# Mutating a nanobody against a bacterial mRNA interferase

Our target is a bacterial mRNA interferase: MTPSVPRRRDVWMVNFNPGRGSEQRGLRPVLVIQNDVGNQYAATIIVAAITSTIRIYPVTVPLKQGQGGLKKPSMVNLAQILTVDKSRLRRRVGVLPPELINRVDAAIRISLDVGI

Our starting nanobody, numbered sequentially along its chain, is: EVQLVESGGGVVQPGGSLRLSCAASGFTISENNMSWVRQAPGKGPEWVSSIQADNGLALYADSVKGRFTISRDNSKNTLYLQMNSLRPEDTALYYCARDDDYYFDDEYYYSSQGTLVTVSS

The two are predicted to dock like this:
């Protein structure tokens, strides 16, 4: 069996707006930031939003075209941390480049005001 | 109703220039991130350029950087792509698209015809 369990550093497409009426495309990318014990056993995952709008703040991490499997320049926004039911996960599109892990961790600490 | 109509494509020689236009209706282009995407024969869609709603930041794929310029005219609700120093590999069907903070899925974002650019001698 090929497990589809989300892992920390995964980039997933998540459906936030299941279709009704004037449906926009409801799939949006997120970065999984929850630890992998939680990812395996909890019904929900903790994620940071990914957006195509690039803003340089201490709580953001820019991604170049292709990073995380994303086809255009993007940004992880650690000011937008969300809890998502696993049933809303649609597909994994990539993994965060290893060189960005420390920047993401630092942005989380800043966003949540958590020391070392 | 959201509509995007591309125009300005044509046949040009290598080294030539074209300006593509994308007339928008049903929404305000200056309030949305906007992109140009192209699809060459036999290939998947390729992101070309974007312009951000709030700060007007322009972004370019490496393959076009320095040769293409994205812009918008808010009074005409129109997006532009100025293409200079055209090469045969720029031959493609060009689409504009509204970014809803979501990367394009081929089947959903192209409700328009696009405009064809052919670069050949």
């Amino acid at each position: 069996m090929t497990p589809s369990v989300p892992r920390r550093r995964d980039v997933w497409m998540v459906n936030f707006n299941p279709g009704r009426g004037s449906e926009q495309r409801g799939l949006r990318p997120v970065l999984v930031i929850q630890n992998d014990v939680g990812n395996q056993y909890a019904a929900t995952i903790i994620v940071a939003a990914i957006t195509s709008t690039i803003r340089i703040y201490p709580v953001t991490v820019p991604l170049k075209q292709g990073q995380g499997g994303l086809k255009k320049p993007s940004m992880v926004n650690l000011a937008q941390i969300l809890t998502v039911d696993k049933s809303r996960l649609r597909r994994r599109v990539g993994v965060l480049p290893p060189e960005l892990i420390n920047r993401v961790d630092a942005a989380i600490r800043i966003s949540l005001d958590v020391g070392i | 109703e959201v509509q995007l109509v591309e125009s300005g494509g044509g046949v040009v020689q290598p080294g030539g220039s074209l300006r593509l236009s994308c007339a928008a209706s049903g929404f305000t282009i200056s309030e949305n991130n906007m992109s140009w995407v192209r699809q060459a024969p036999g290939k998947g869609p390729e992101w070309v350029s974007s312009i951000q709603a709030d700060n007007g930041l322009a972004l370019y794929a490496d393959s076009v950087k320095g040769r293409f310029t994205i812009s918008r005219d808010n009074s005409k609700n129109t997006l532009y792509l100025q293409m200079n120093s055209l090469r045969p590999e720029d031959t493609a069907l060009y689409y504009c698209a509204r970014d809803d903070d979501y990367y394009f899925d081929d089947e959903y974002y192209y409700s328009s015809q696009g405009t064809l650019v052919t670069v050949s001698s």

Every structure and binding outcome here is a computed prediction, not a measurement.

## Q52M and Y102W

Our first mutant, Q52M with Y102W, is a far poorer predicted binder. In the parent sequence, binder Q52 rests against target T53 and I54 and hydrogen-bonds to the I54 backbone, while binder Y102 only grazes the target. The mutant cannot be placed reliably. Methionine lacks glutamine's amide, a plausible cause, though we cannot separate the two mutations.

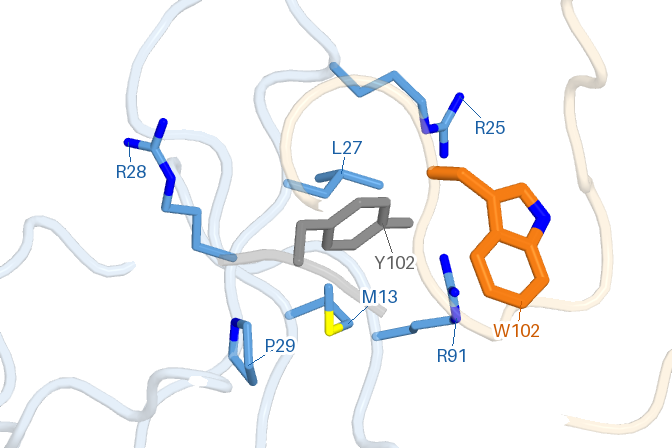
Y102W, overlaid on the parent's pose, with the old side chain gray, the new one orange and target residues including M13, L27 and P29 blue. Only one of the repeated predictions is pictured each time, with dashes for its possible hydrogen bonds; the text goes by what most predictions agree on, which may be fewer bonds.

## Q52L and Y103G

Pair Q52L with Y103G, and predicted affinity decreases sharply. Leucine cannot supply glutamine's hydrogen bond, and glycine removes the ring that lies against target K72. Either loss could matter, but there is no trustworthy complex to inspect. We keep the starting sequence.

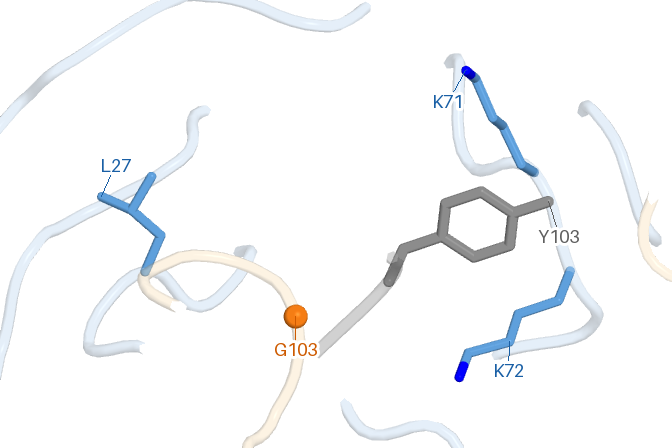
Y103G, overlaid on the parent's pose, near target L27, K71 and K72.

## Y102W, Y103W and F104S

This mutant, with Y102W, Y103W and F104S in the binder's CDR3 loop, outperforms the parent sequence in silico and replaces it. The binder shifts position. Where Y103 leans only on target K72, W103 also reaches target M13, P29, T51 and S52, and its backbone hydrogen-bonds to that of target K71.

Its neighbours, previously marginal, join in: W102 lies against target K71 and K72, and S104 hydrogen-bonds to target R91. Binder D105 also gains a salt bridge to target K71. The larger rings probably fill this surface better, but the three mutations share the credit.

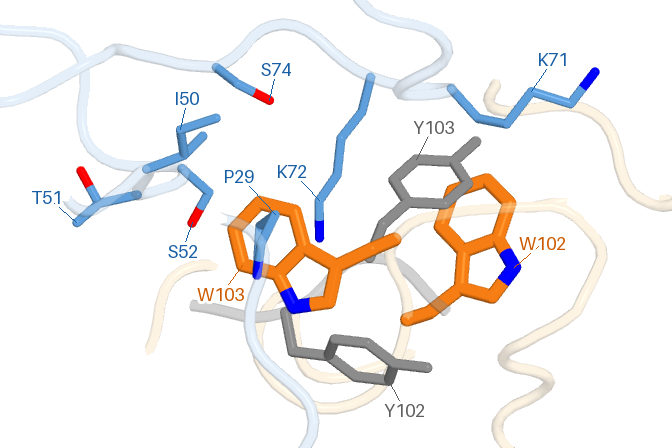
Y103W and Y102W among target P29, T51, S52, K71 and K72.

## W103Y and S104D

With W103Y and S104D, the nanobody is less likely to bind, by the model. D104 turns the hydrogen bond with target R91 into a salt bridge, but Y103 gives up tryptophan's broad contact and merely brushes target M13 and L27. Binder D100 also loses a salt bridge to target R28. The new charge pair apparently cannot compensate.

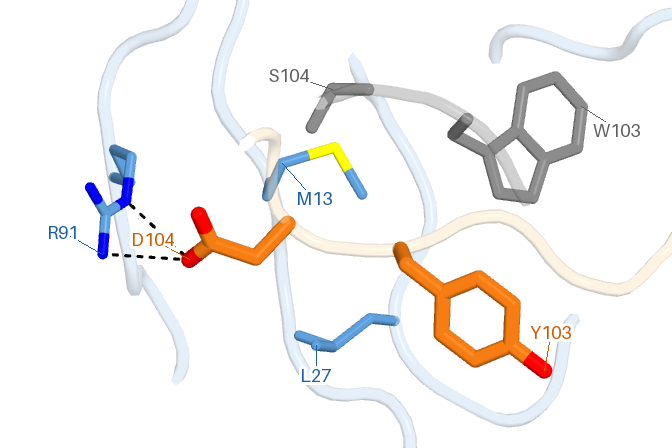
W103Y and S104D near target M13, L27 and R91, with the parent overlaid on the mutant's pose.

## D54V and W103Y

Combining D54V with W103Y gives a poorer predicted binder. Valine cannot keep the salt bridge between binder D54 and target R55, and Y103 only skims target M13 and K72. Binder E107 lets go of target M13 and R91 too, so we have several suspects.

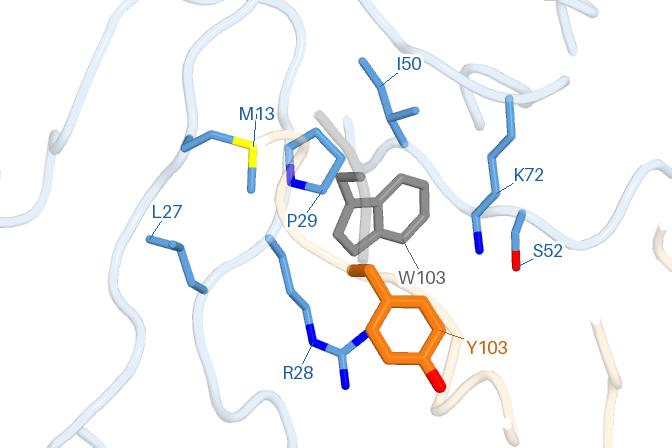
W103Y beside target M13, P29, S52 and K72.

## E107D and Y109A

Predicted affinity increases with E107D and Y109A, and we carry both forward. The shorter D107 keeps the salt bridge to target R91 but no longer rests on target M13. Binder position 109 has no lasting target contact before or after. These contacts do not explain the gain.

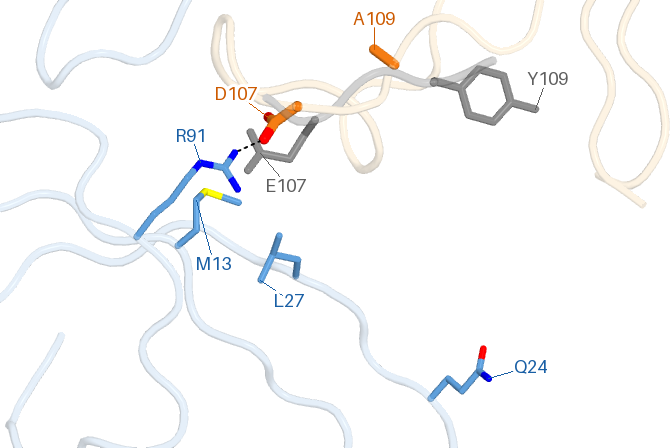
E107D and Y109A with target M13, Q24, L27 and R91.

## S35D and Q52N

Next, S35D with Q52N underperforms badly in silico. Position 35 goes from scarcely meeting target K72 to forming a salt bridge with it. N52, however, loses glutamine's packing on target T53 and its hydrogen bond to the target I54 backbone. Asparagine offers the same amide on a shorter arm, so reach may be the problem.

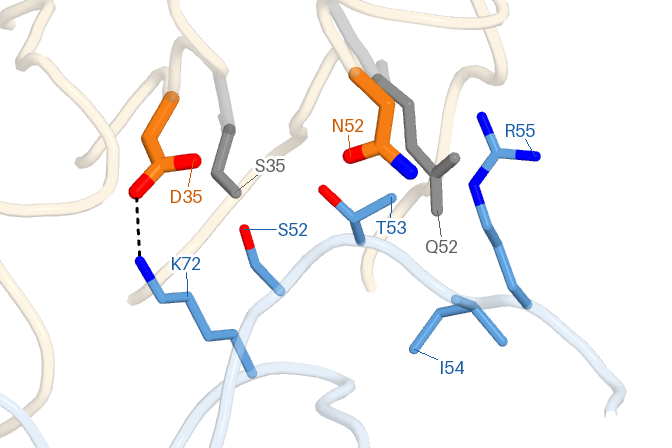
Q52N and S35D with target T53, I54 and K72.

## Q52W and D105Q

By the model, Q52W with D105Q is much less likely to bind, and no dependable pose emerges. Tryptophan puts a bulky ring where glutamine meets the target I54 backbone, while D105Q removes the charge that pairs with target K71. Both could contribute.

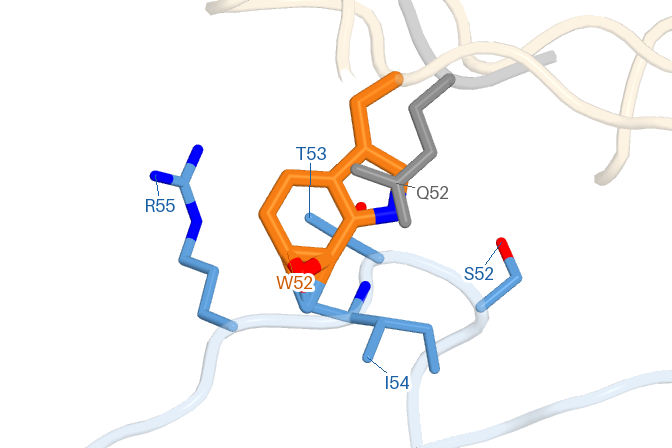
Q52W beside target S52, T53, I54 and R55.

## Q52N, A58T and D107E

Predicted affinity decreases when we combine Q52N, A58T and D107E. This time N52 does hydrogen-bond to the target backbone, at S52 and I54, but it still lacks the packing on target T53. So a backbone bond alone may not replace glutamine. Meanwhile, E107 trades the salt bridge with target R91 for contact with target M13, and binder position 58 stays out of the interface.

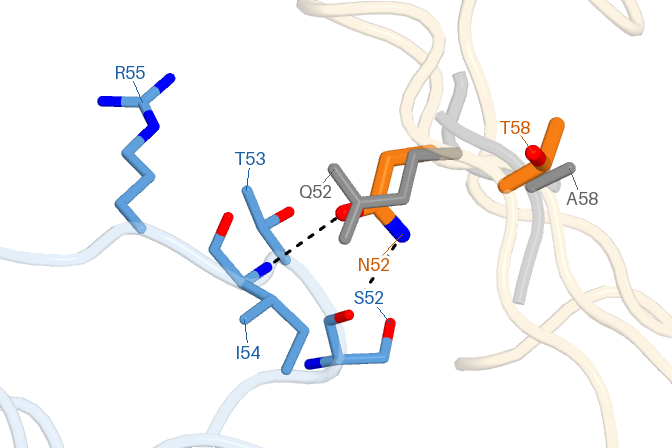
Q52N and A58T with target S52, T53 and I54.

## N55G and W103Y

The mutant carrying N55G and W103Y is a poorer predicted binder. Glycine gives up only a faint touch on target R55. Y103 stays seated here, even hydrogen-bonding to the target S52 backbone, but loses packing against target M13, T51 and S52. The smaller ring seems to cover this patch less well.

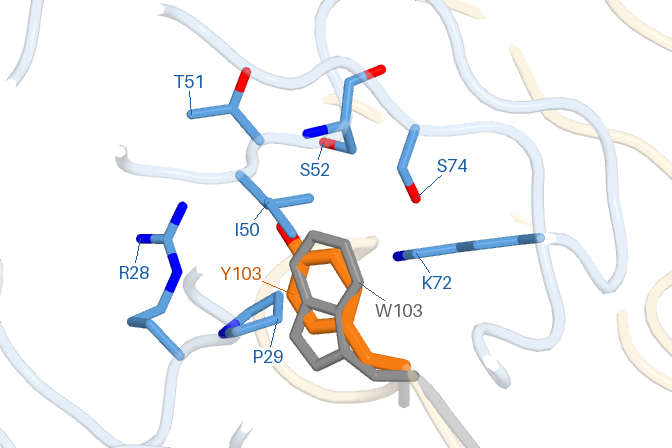
W103Y among target P29, T51, S52 and K72.

## D105Y and D106W

Now take D105Y with D106W: predicted affinity decreases steeply. In the parent sequence, D105 forms a salt bridge with target K71, and D106 lies against target R91. The pose moves, the new rings settle on target K72 and K71 respectively, and binder D99 loses hydrogen bonds to target S52 and K72. Removing both acids probably suits this basic surface poorly.

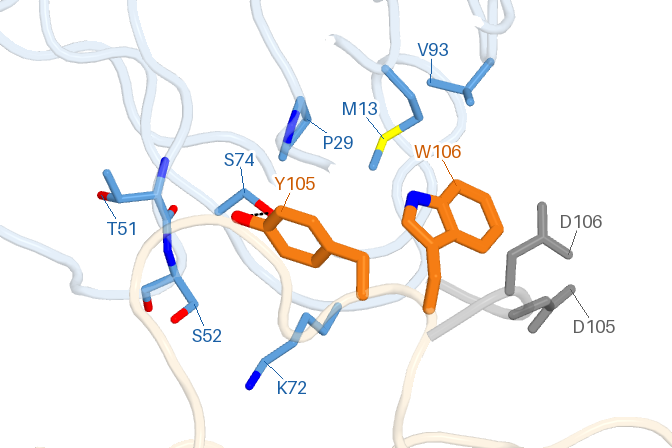
D105Y and D106W with target M13, K72 and V93, the parent overlaid on the mutant's pose.

## I29F and D99S

Together, I29F and D99S make a better predicted binder, which becomes our parent sequence. Binder position 29 makes no sustained target contact either way. S99 keeps a backbone hydrogen bond to target K72 but gives up aspartate's salt bridge there, along with its contacts to target S52.

Notice what happens nearby, though. Binder D100 takes over hydrogen bonding to target S52, W103 reaches target I50, and Y110 meets target R25. Perhaps the smaller serine lets the loop settle, although F29 could act indirectly.

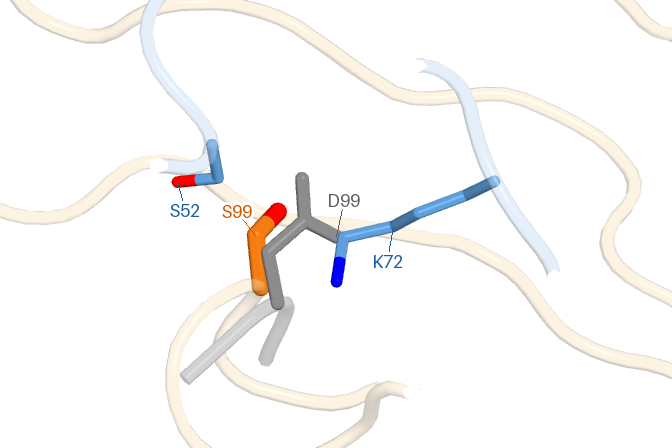
D99S beside target S52 and K72.

## N33D and S99D

N33D with S99D leaves the nanobody far less likely to bind, by the model, and without a reliable pose. Binder N33 normally hydrogen-bonds to target S52 and T53, and aspartate swaps its donor group for a negative charge. Since earlier parents dock with D99, we may suspect N33D, but it is never tested alone.

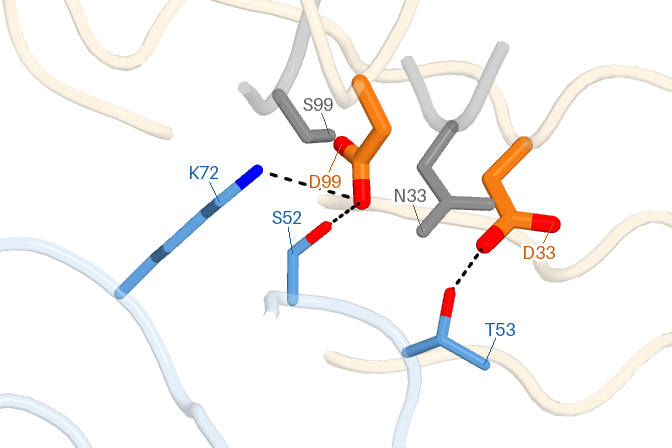
S99D and N33D with target S52, T53 and K72.

## W102Y and W103Y

Restoring both tyrosines, W102Y and W103Y, produces a much poorer predicted binder. Y102 packs against target K72 instead of K71. Y103 keeps most of tryptophan's packing and adds hydrogen bonds to the target backbone at T51 and S52, yet loses target I50 and the backbone pairing with K71. Elsewhere, packing on target I54 and R25 disappears. These modest changes only partly explain so large a drop.

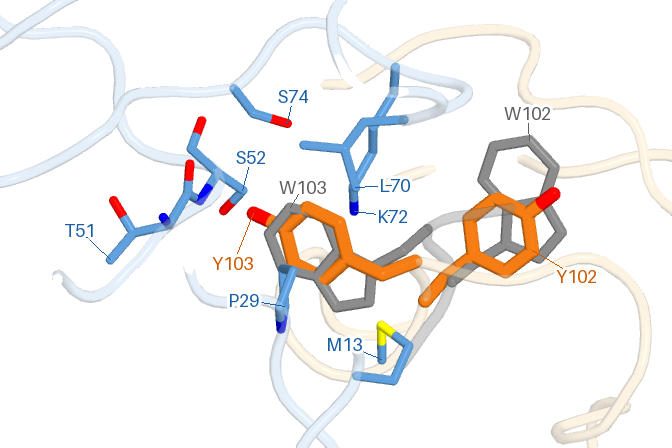
W103Y and W102Y among target M13, P29, T51, S52 and K72.

## D101E and D106Y

Predicted affinity is essentially unchanged by D101E with D106Y, so the parent sequence stays. Position 101 loses only a glancing contact with target R28. Y106 exchanges a salt bridge to target R91 for broader packing on target K71, R91 and V93 and a hydrogen bond to the G69 backbone. The pose shifts, with binder W102 taking over target M13 from W103. Gains and losses appear to cancel.

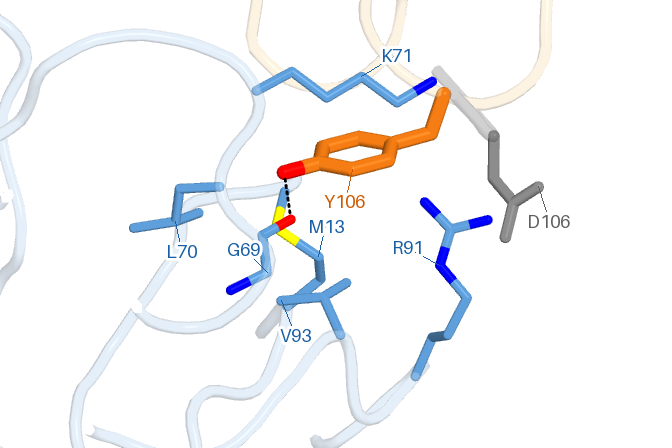
D106Y near target G69, K71, R91 and V93.

## S99D, W102G and S104D

The combination of S99D, W102G and S104D underperforms by a wide margin in silico. The aspartates form salt bridges to target K72 and R91, where the serines make hydrogen bonds. But G102 all but loses tryptophan's hold on target K71 and K72, and binder D100 no longer bonds to target S52. Again, extra charge pairs do not seem to offset lost packing.

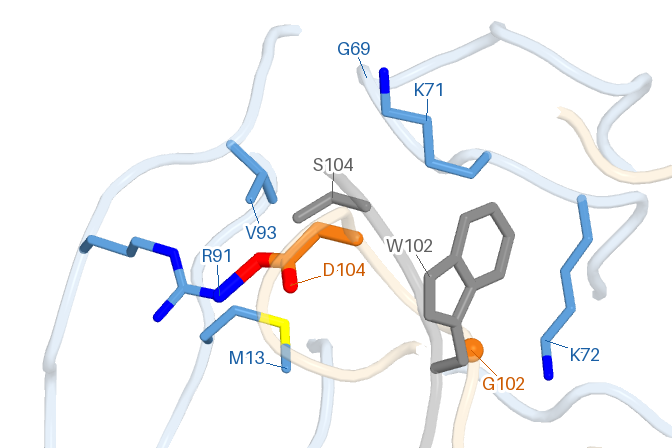
S104D and W102G near target K71, K72 and R91.

## What this target wants

Our best design carries I29F, D99S, Y102W, Y103W, F104S, E107D and Y109A. It is a far better predicted binder than the start, with a confidently modelled interface.

Here is its sequence: EVQLVESGGGVVQPGGSLRLSCAASGFTFSENNMSWVRQAPGKGPEWVSSIQADNGLALYADSVKGRFTISRDNSKNTLYLQMNSLRPEDTALYYCARSDDWWSDDDYAYSSQGTLVTVSS

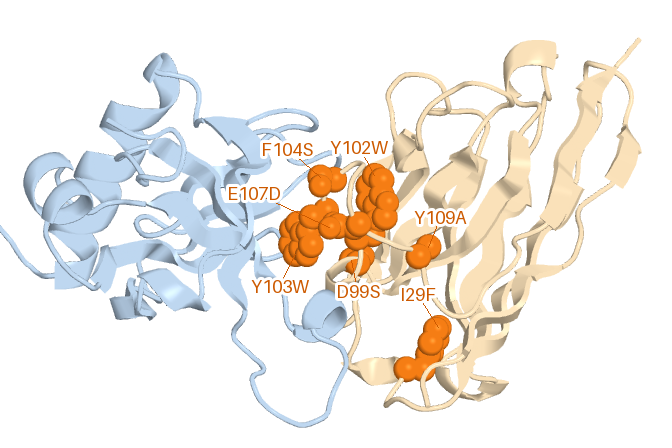
The whole final complex, with the target pale blue, the binder pale orange and side chains that differ from the start as orange spheres.

So what do the predictions favor? First, large aromatic side chains in CDR3: W103 spread across the target patch around M13, P29, I50 and K72, and W102 against target K71. Second, acids facing basic residues, with binder D54 at target R55, D105 at target K71, and D106 and D107 at target R91, although tyrosine appears tolerated at 106. Third, neutral hydrogen-bonding groups: binder N33 and Q52 along target S52 to I54, and small serines at binder positions 99 and 104. Binder W47 and L59 add packing on target P73, but are never varied.

The predictions argue against replacing binder Q52, shrinking either CDR3 tryptophan or removing the charge at 105. They also caution against adding acids just because the target is basic, since mutants that introduce aspartate at binder positions 33, 35, 99 or 104 all underperform in silico. Because every mutation here comes with at least one other, each of these preferences remains an inference.